The target is the D-isomer specific 2-hydroxyacid dehydrogenase NAD-binding domain-containing protein of Secundilactobacillus paracollinoides, or possibly one domain of it.

Target sequence: MGHDLIGATVGIVGYGHIGQAVAKILSSFGVTVLIYNRTHYETAYGEYVDWDTLFKTADFVTLHLAAVPETTKIINAETLALMKPTASLINLARGAIVDEEALE

Starting minibinder: MLSIYEESEETAERRFGISDERFDRAVEIIVETIPRDVLEELLEDLERFLRRNRRPNSLAELMKPLVRAAIEEARERRRRR

The predicted pose of the binder on its target:
């Protein structure tokens, strides 16, 4: 429990300037970084994967999606059900991209 | 009561396996590679998240002190002339 970050897999959902900064920071700590973004920018800091793979694999998921109609409540019960029981969700996005009722 | 808080801070550092040397090295890399305005925006997001969510072992609880330290180091470098 207490030292799970080393060797962990972190999923970054949304890869704009904030998501890219997070990836750079995490590259200092020997974690595996998985990235989901519609646009694939050149990056040395992680691997692009599809939505299902990211949520099924990650130990930590950090959210950096833009708050637009297309992303409203896109993190729903179906998405959360993909996650490992021990995984953590860190919602750093602005706006209502997580369906709070699905969290419980 | 205070010893419980001090133990929690030590335990959080041990939970993530981050030595002081690795922390300091990470701060240096962050200052050198990430624009300060991006770091300030990220810090604001982390602070907002942690006010709403007080979960232990949060990645946000690791990143916040790193980002804060990087912003302070960037300010210090500017002041050194």
């Amino acid at each position: 429990m207490g030292h799970d970050l080393i060797g962990a897999t972190v999923g970054i959902v949304g890869y704009g300037h904030i998501g890219q900064a997070v990836a750079k920071i995490l590259s200092s700590f020997g974690v595996t970084v998985l990235i989901y973004n519609r646009t694939h920018y050149e990056t040395a800091y992680g691997e692009y994967v599809d939505w299902d793979t990211l949520f099924k694999t990650a130990d930590f998921v950090t959210l950096h999606l833009a708050a637009v109609p297309e992303t409203t409540k896109i993190i729903n019960a179906e998405t959360l059900a993909l996650m490992k029981p021990t995984a953590s969700l860190i919602n750093l996005a602005r706006g209502a991209i997580v369906d709070e009722e699905a969290l419980e | 009561m205070l010893s419980i808080y001090e133990e929690s801070e030590e335990t959080a550092e041990r939970r993530f396996g981050i030595s002081d040397e690795r922390f300091d090295r990470a701060v240096e890399i962050i200052v050198e590679t990430i624009p300060r305005d991006v770091l300030e925006e990220l810090l604001e997001d982390l602070e907002r998240f942690l006010r709403r969510n007080r979960r232990p072992n949060s990645l946000a609880e690791l990143m916040k002190p790193l980002v804060r330290a990087a912003i302070e180091e960037a300010r210090e470098r500017r002041r050194r002339r």

All structures and binding changes here are computed predictions, not laboratory observations.

Q: Could F16→E, R22→E and F49→L cost the starting binder some of its grip on the target?

A: Yes, the predicted grip loosens. In helix 3, F49 lies against target I90, N91 and L92, whereas the smaller leucine reaches only L92. In helix 2, E22 loses arginine's hydrogen bond to the target's S28 backbone and its contact with F29. F16 only grazes the target, so the other losses probably matter more. The starting binder remains the parent sequence.

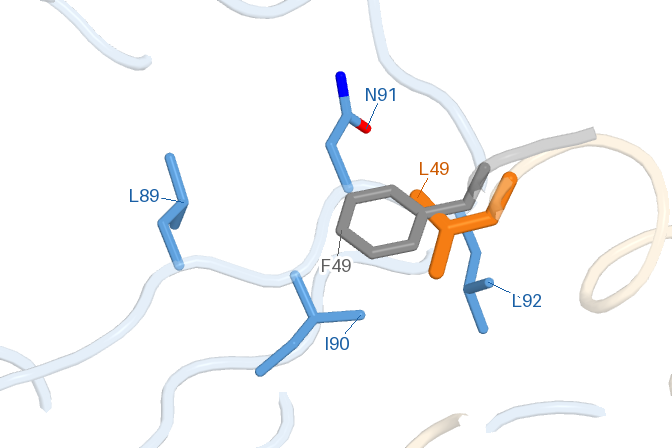
F49→L beside target I90, N91 and L92, with the old side chain gray, the new one orange and target residues blue. The close-ups each come from a single predicted structure, whose polar contacts are dashed; only those that persist from model to model count as bonds in the text.

Q: Is a design with F16→L, A26→R and M63→L affinity-enhancing, affinity-reducing or neutral?

A: Affinity-enhancing, by prediction. In helix 2, R26 keeps alanine's contact with target F29 and adds hydrogen bonds to S28, including its backbone. In helix 4, residue 63 shifts from target V22 to I25, while L16 makes no lasting contact. The new bonds plausibly help, though no substitution is tested alone. All three enter the parent sequence.

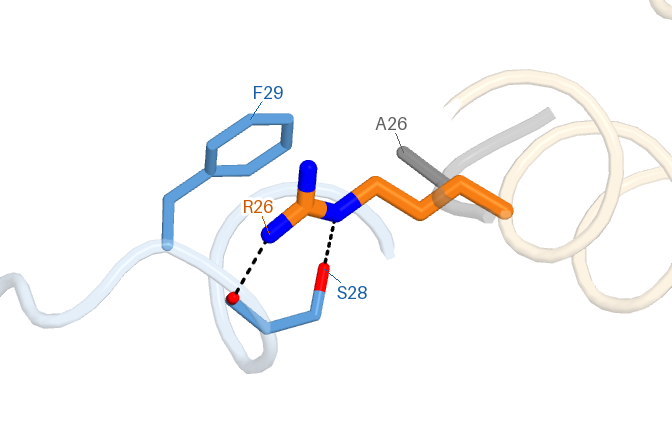
A26→R beside target S28 and F29.

Q: Is the effect of I34→F with N57→E on affinity positive, negative or null?

A: Strongly negative, as modelled. Both are loop positions: I34 nestles against target A21, K24 and I25, and N57 hydrogen-bonds to target S88 and touches I90. The design cannot be placed reliably, so any clash from the larger ring is conjecture. The parent sequence stays.

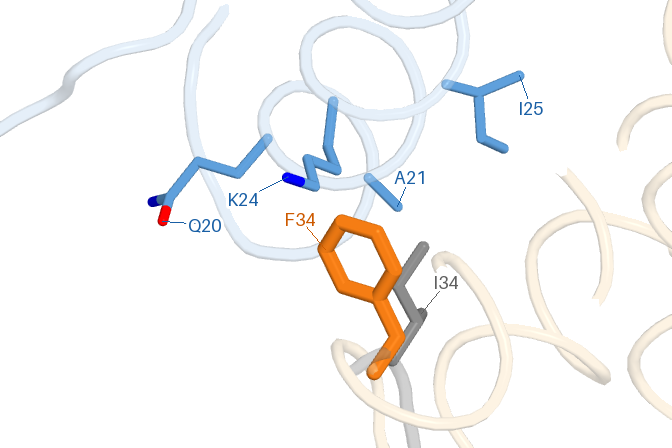
I34→F near target A21, K24 and I25.

Q: Assume I34→M and L63→F are introduced. Is binding predicted to drop?

A: Yes, it is predicted to drop sharply. Binder I34 and L63 both touch target I25, and their longer or bulkier replacements may fit that helix poorly. With no trustworthy arrangement of the complex, the cause is unresolved. Neither is kept.

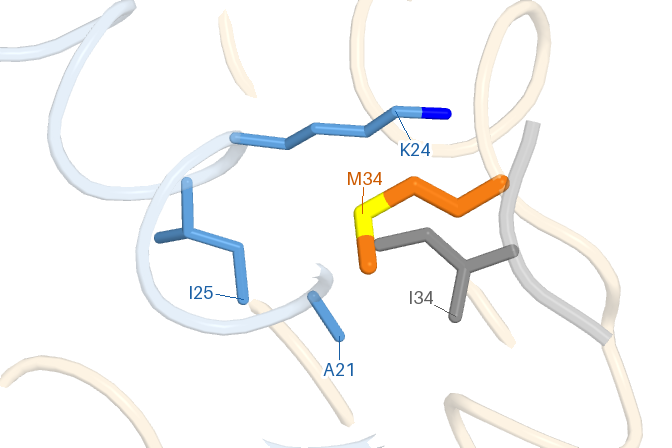
I34→M near target A21, K24 and I25.

Q: Could E41→T and D45→W, both in helix 3, weaken the binder's hold?

A: Yes, the computed hold loosens greatly. T41 still touches target I18. W45 covers target I18 and L92 but forfeits aspartate's salt bridge to R94. Binder E44 loses its bridge too, and binder N57 and S58 lose contacts, suggesting that the bulky ring may shift the binder. The parent sequence is unchanged.

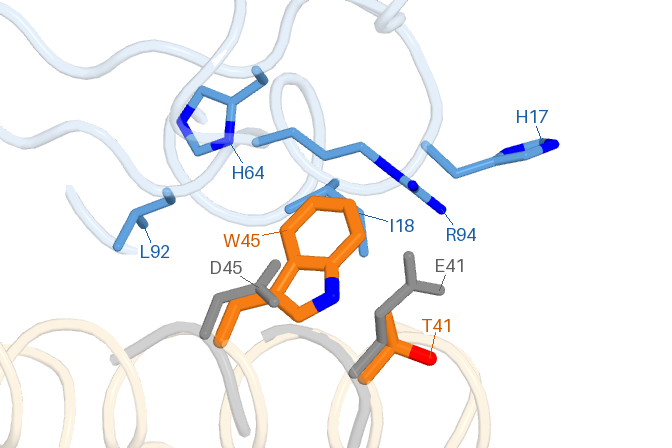
D45→W and E41→T near target I18, L92 and R94.

Q: How would you classify R26→K with L59→I: affinity-enhancing, affinity-reducing or neutral?

A: Roughly neutral in the prediction. Lysine, also long and positive, reproduces arginine's contacts with target S28 and F29. In helix 4, I59 retains target L5, L26, F60 and I90 but loses T62. Binder L63 gains contacts while N57 and S58 lose some, perhaps balancing out. Neither substitution is adopted.

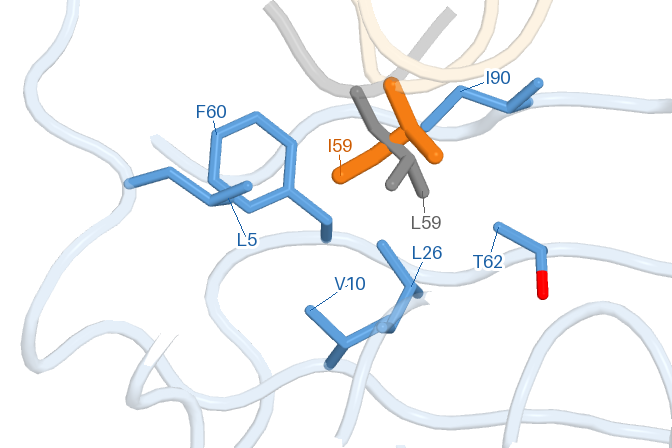
L59→I among target L5, L26, F60, T62 and I90.

Q: Do F49→W, L59→A and L63→M have a positive, negative or null effect on affinity?

A: The predicted effect is very negative. W49 adds target N91 to its contacts, and M63 adds target V22 and L26. Alanine, however, scarcely reaches the hydrophobic patch that L59 fills. That gap is the likeliest cause, although binder R26 and E44 also lose polar contacts. The design is set aside.

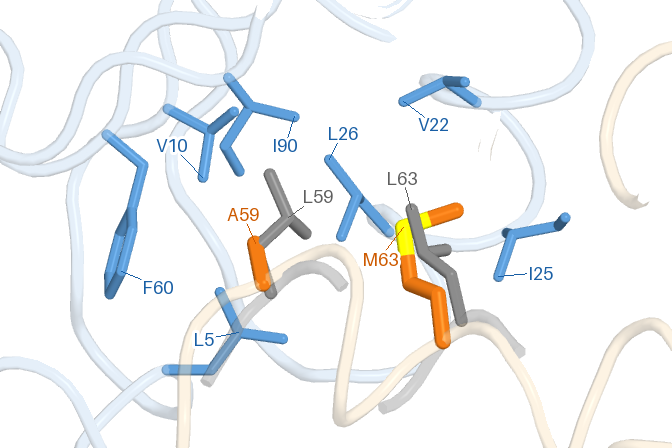
L59→A and L63→M near target V22, I25, L26, F60 and I90.

Q: Suppose helix 3 carries R36→L and D45→R. Is binding expected to drop?

A: No, it is expected to rise. Position 36 has no lasting target contact either way. R45 still lies against target L92 and now hydrogen-bonds to its backbone. This bond may outweigh the loss of the salt bridges from binder E44 and D45 to target R94, though the paired substitution leaves the credit uncertain. Both join the parent sequence.

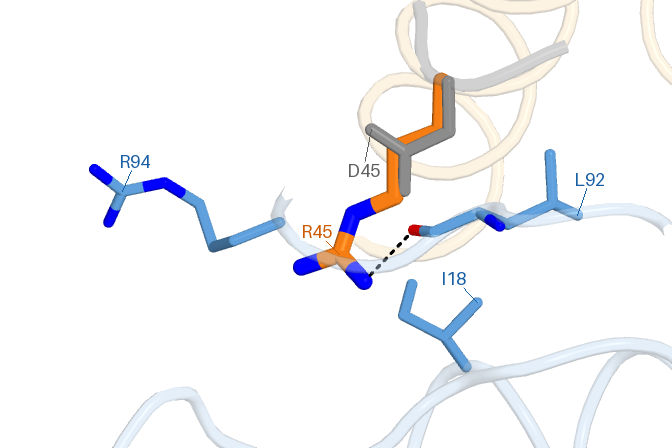
D45→R beside target L92 and R94.

Q: Could R14→T, I34→Q and S58→V cost the binder some grip?

A: Yes, the modelled grip loosens severely. Polar Q34 keeps target A21 but loses K24 and I25, and binder T33 loses its backbone hydrogen bond to K24. R14 in helix 1 is marginal, and V58 in helix 4 still touches target F60, so position 34 is the main suspect. None is carried forward.

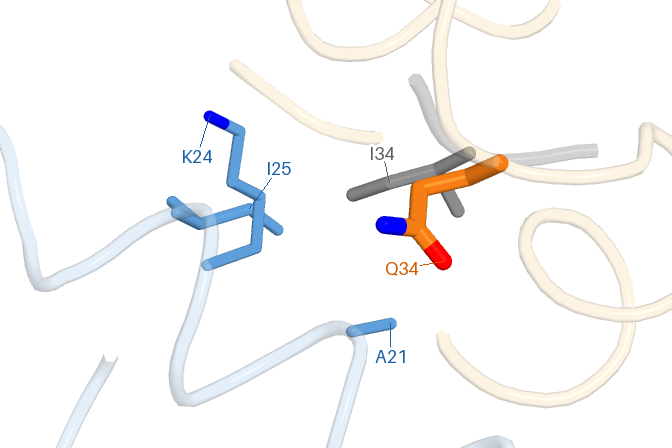
I34→Q beside target A21, K24 and I25.

Q: Is the T11→V, R45→Y design affinity-enhancing, affinity-reducing or neutral?

A: It is predicted to be affinity-reducing. Position 11, in helix 1, stays clear of the target. Y45 touches target I18 and L92 and hydrogen-bonds to R94, while binder R48 gains a bond to the target's A93 backbone. The bond to the L92 backbone disappears, however, and may be worth more than these additions. The parent sequence stands.

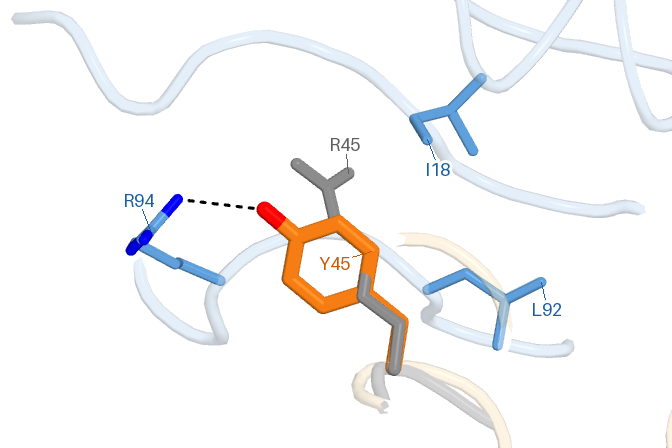
R45→Y beside target I18, L92 and R94.

Q: Is the combined effect of L16→T, G17→Y and E41→W on affinity positive, negative or null?

A: Heavily negative, by computation. T16 and Y17 make no lasting contact, and W41 touches target I18 as glutamate does. Binder T33 loses its bond to target K24, and binder V38 loses target H17. Tryptophan's bulk or the loss of a flexible loop glycine could be responsible, but the contacts cannot settle it. All three are dropped.

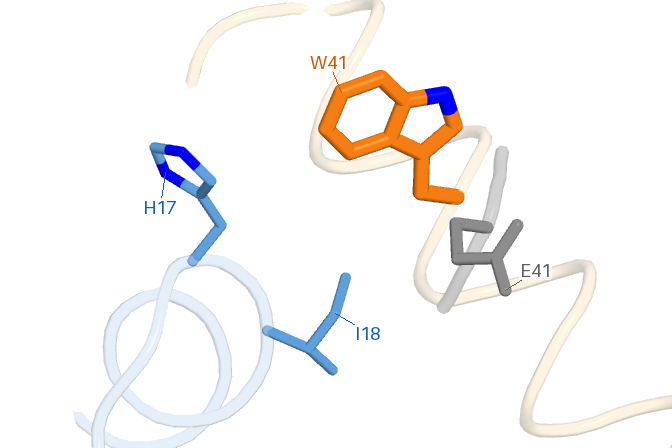
E41→W beside target H17 and I18.

Q: Assume L16→M, R26→G and L62→I are made. Is binding predicted to fall?

A: Yes, it is predicted to fall. Glycine has no side chain to hydrogen-bond with target S28 or cover F29, and it tends to destabilize helices. In helix 4, I62 keeps target L5 but also loses F29. New contacts from M16 to target G2 and from binder R22 to F29 apparently do not compensate. The parent sequence is retained.

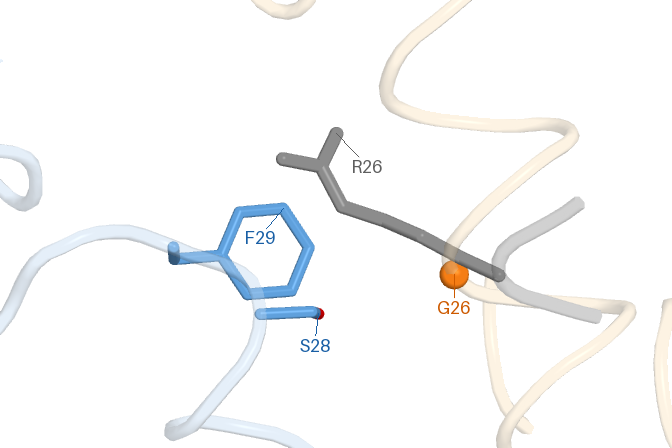
R26→G near target S28 and F29.

Q: Could L16→S and R52→D loosen the binder's grip?

A: No, the predicted grip stays about as before. L16 only brushes target D4, and R52, in helix 3, only brushes target E100. Neither replacement makes steady contact, which probably explains the tolerance. Neither is taken up.

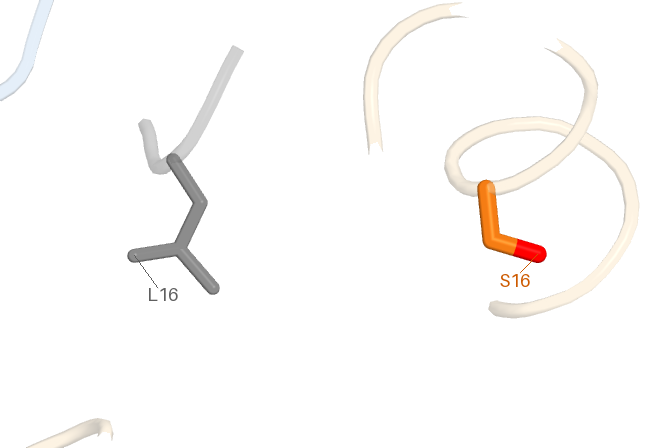
L16→S, with the old binder laid onto the new pose and no target residue close enough to draw.

Q: Would you class I29→R with S58→P as affinity-enhancing, affinity-reducing or neutral?

A: Affinity-enhancing, as modelled. In helix 2, I29 has no lasting target contact, but the longer arginine hydrogen-bonds to target S27 and the K24 backbone. P58 keeps serine's contact with target F60 and may stiffen the start of helix 4. Either could contribute, and both enter the parent sequence.

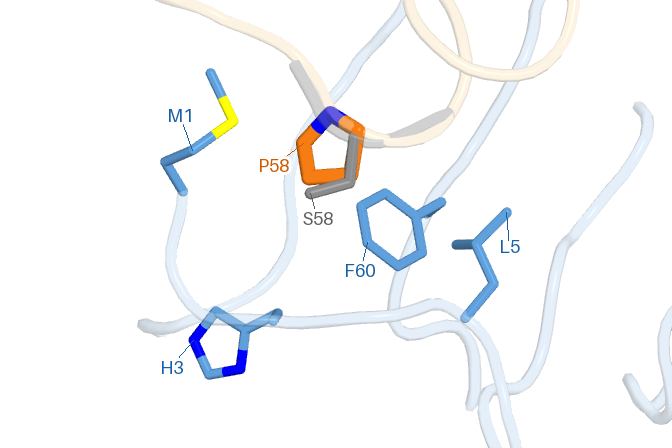
S58→P near target M1, L5 and F60.

Q: Is the effect of N53→H with E72→A on affinity positive, negative or null?

A: Essentially null in the prediction. Neither loop position 53 nor position 72 in helix 4 engages the target, before or after. The parent sequence stays.

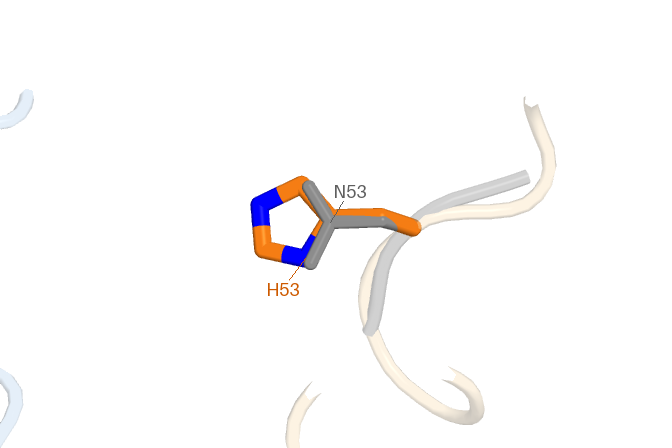
N53→H, with no target residue close enough to draw.

Q: Suppose E41→K and R45→K are introduced. Is binding expected to drop?

A: No, it is expected to stay about level. K41 only skims target I18, but K45 picks up that contact while preserving arginine's packing and backbone hydrogen bond at target L92. Lysine therefore seems a fair stand-in at 45. Neither substitution is kept.

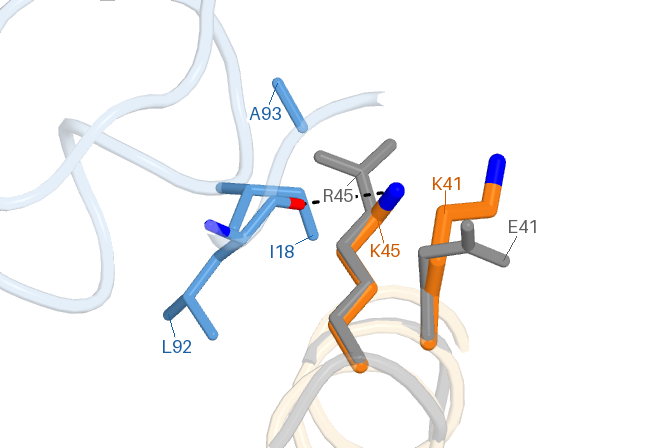
R45→K and E41→K near target I18, L92 and A93.

The best design carries F16→L, A26→R, I29→R, R36→L, D45→R, S58→P and M63→L. It is predicted to bind far better than the starting binder, with a confidently modelled interface.

Final sequence: MLSIYEESEETAERRLGISDERFDRRVERIVETIPLDVLEELLERLERFLRRNRRPNPLAELLKPLVRAAIEEARERRRRR

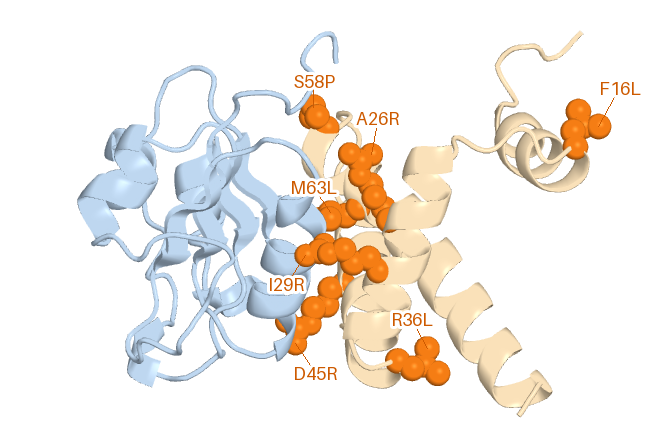
The final complex, with the target pale blue, the binder pale orange and side chains that differ from the start as orange spheres.

For this target, the predictions favor a hydrophobic center bordered by hydrogen bonds. Binder I30, I34, V38, L42 and L63 cover the target helix from H17 to I25. Binder L46 and F49 cover the region of target I90 and L92, binder L62 and L66 meet target F29, and binder L59 sits against target L26, F60 and T62, with P58 alongside. Position 34 fares best as isoleucine, 49 as phenylalanine, and 59 as leucine or isoleucine.

At the border, the predictions favor long hydrogen-bond donors: arginine or lysine at binder 26 for target S28, arginine at binder 29 for target K24 and S27, and arginine or lysine at binder 45 for the target's L92 backbone. Binder positions 16, 52, 53 and 72 appear tolerant. The predictions discourage replacing I34, shrinking 26, 49 or 59, and placing large aromatics at 41 or 45, although each of these is tested only alongside other substitutions.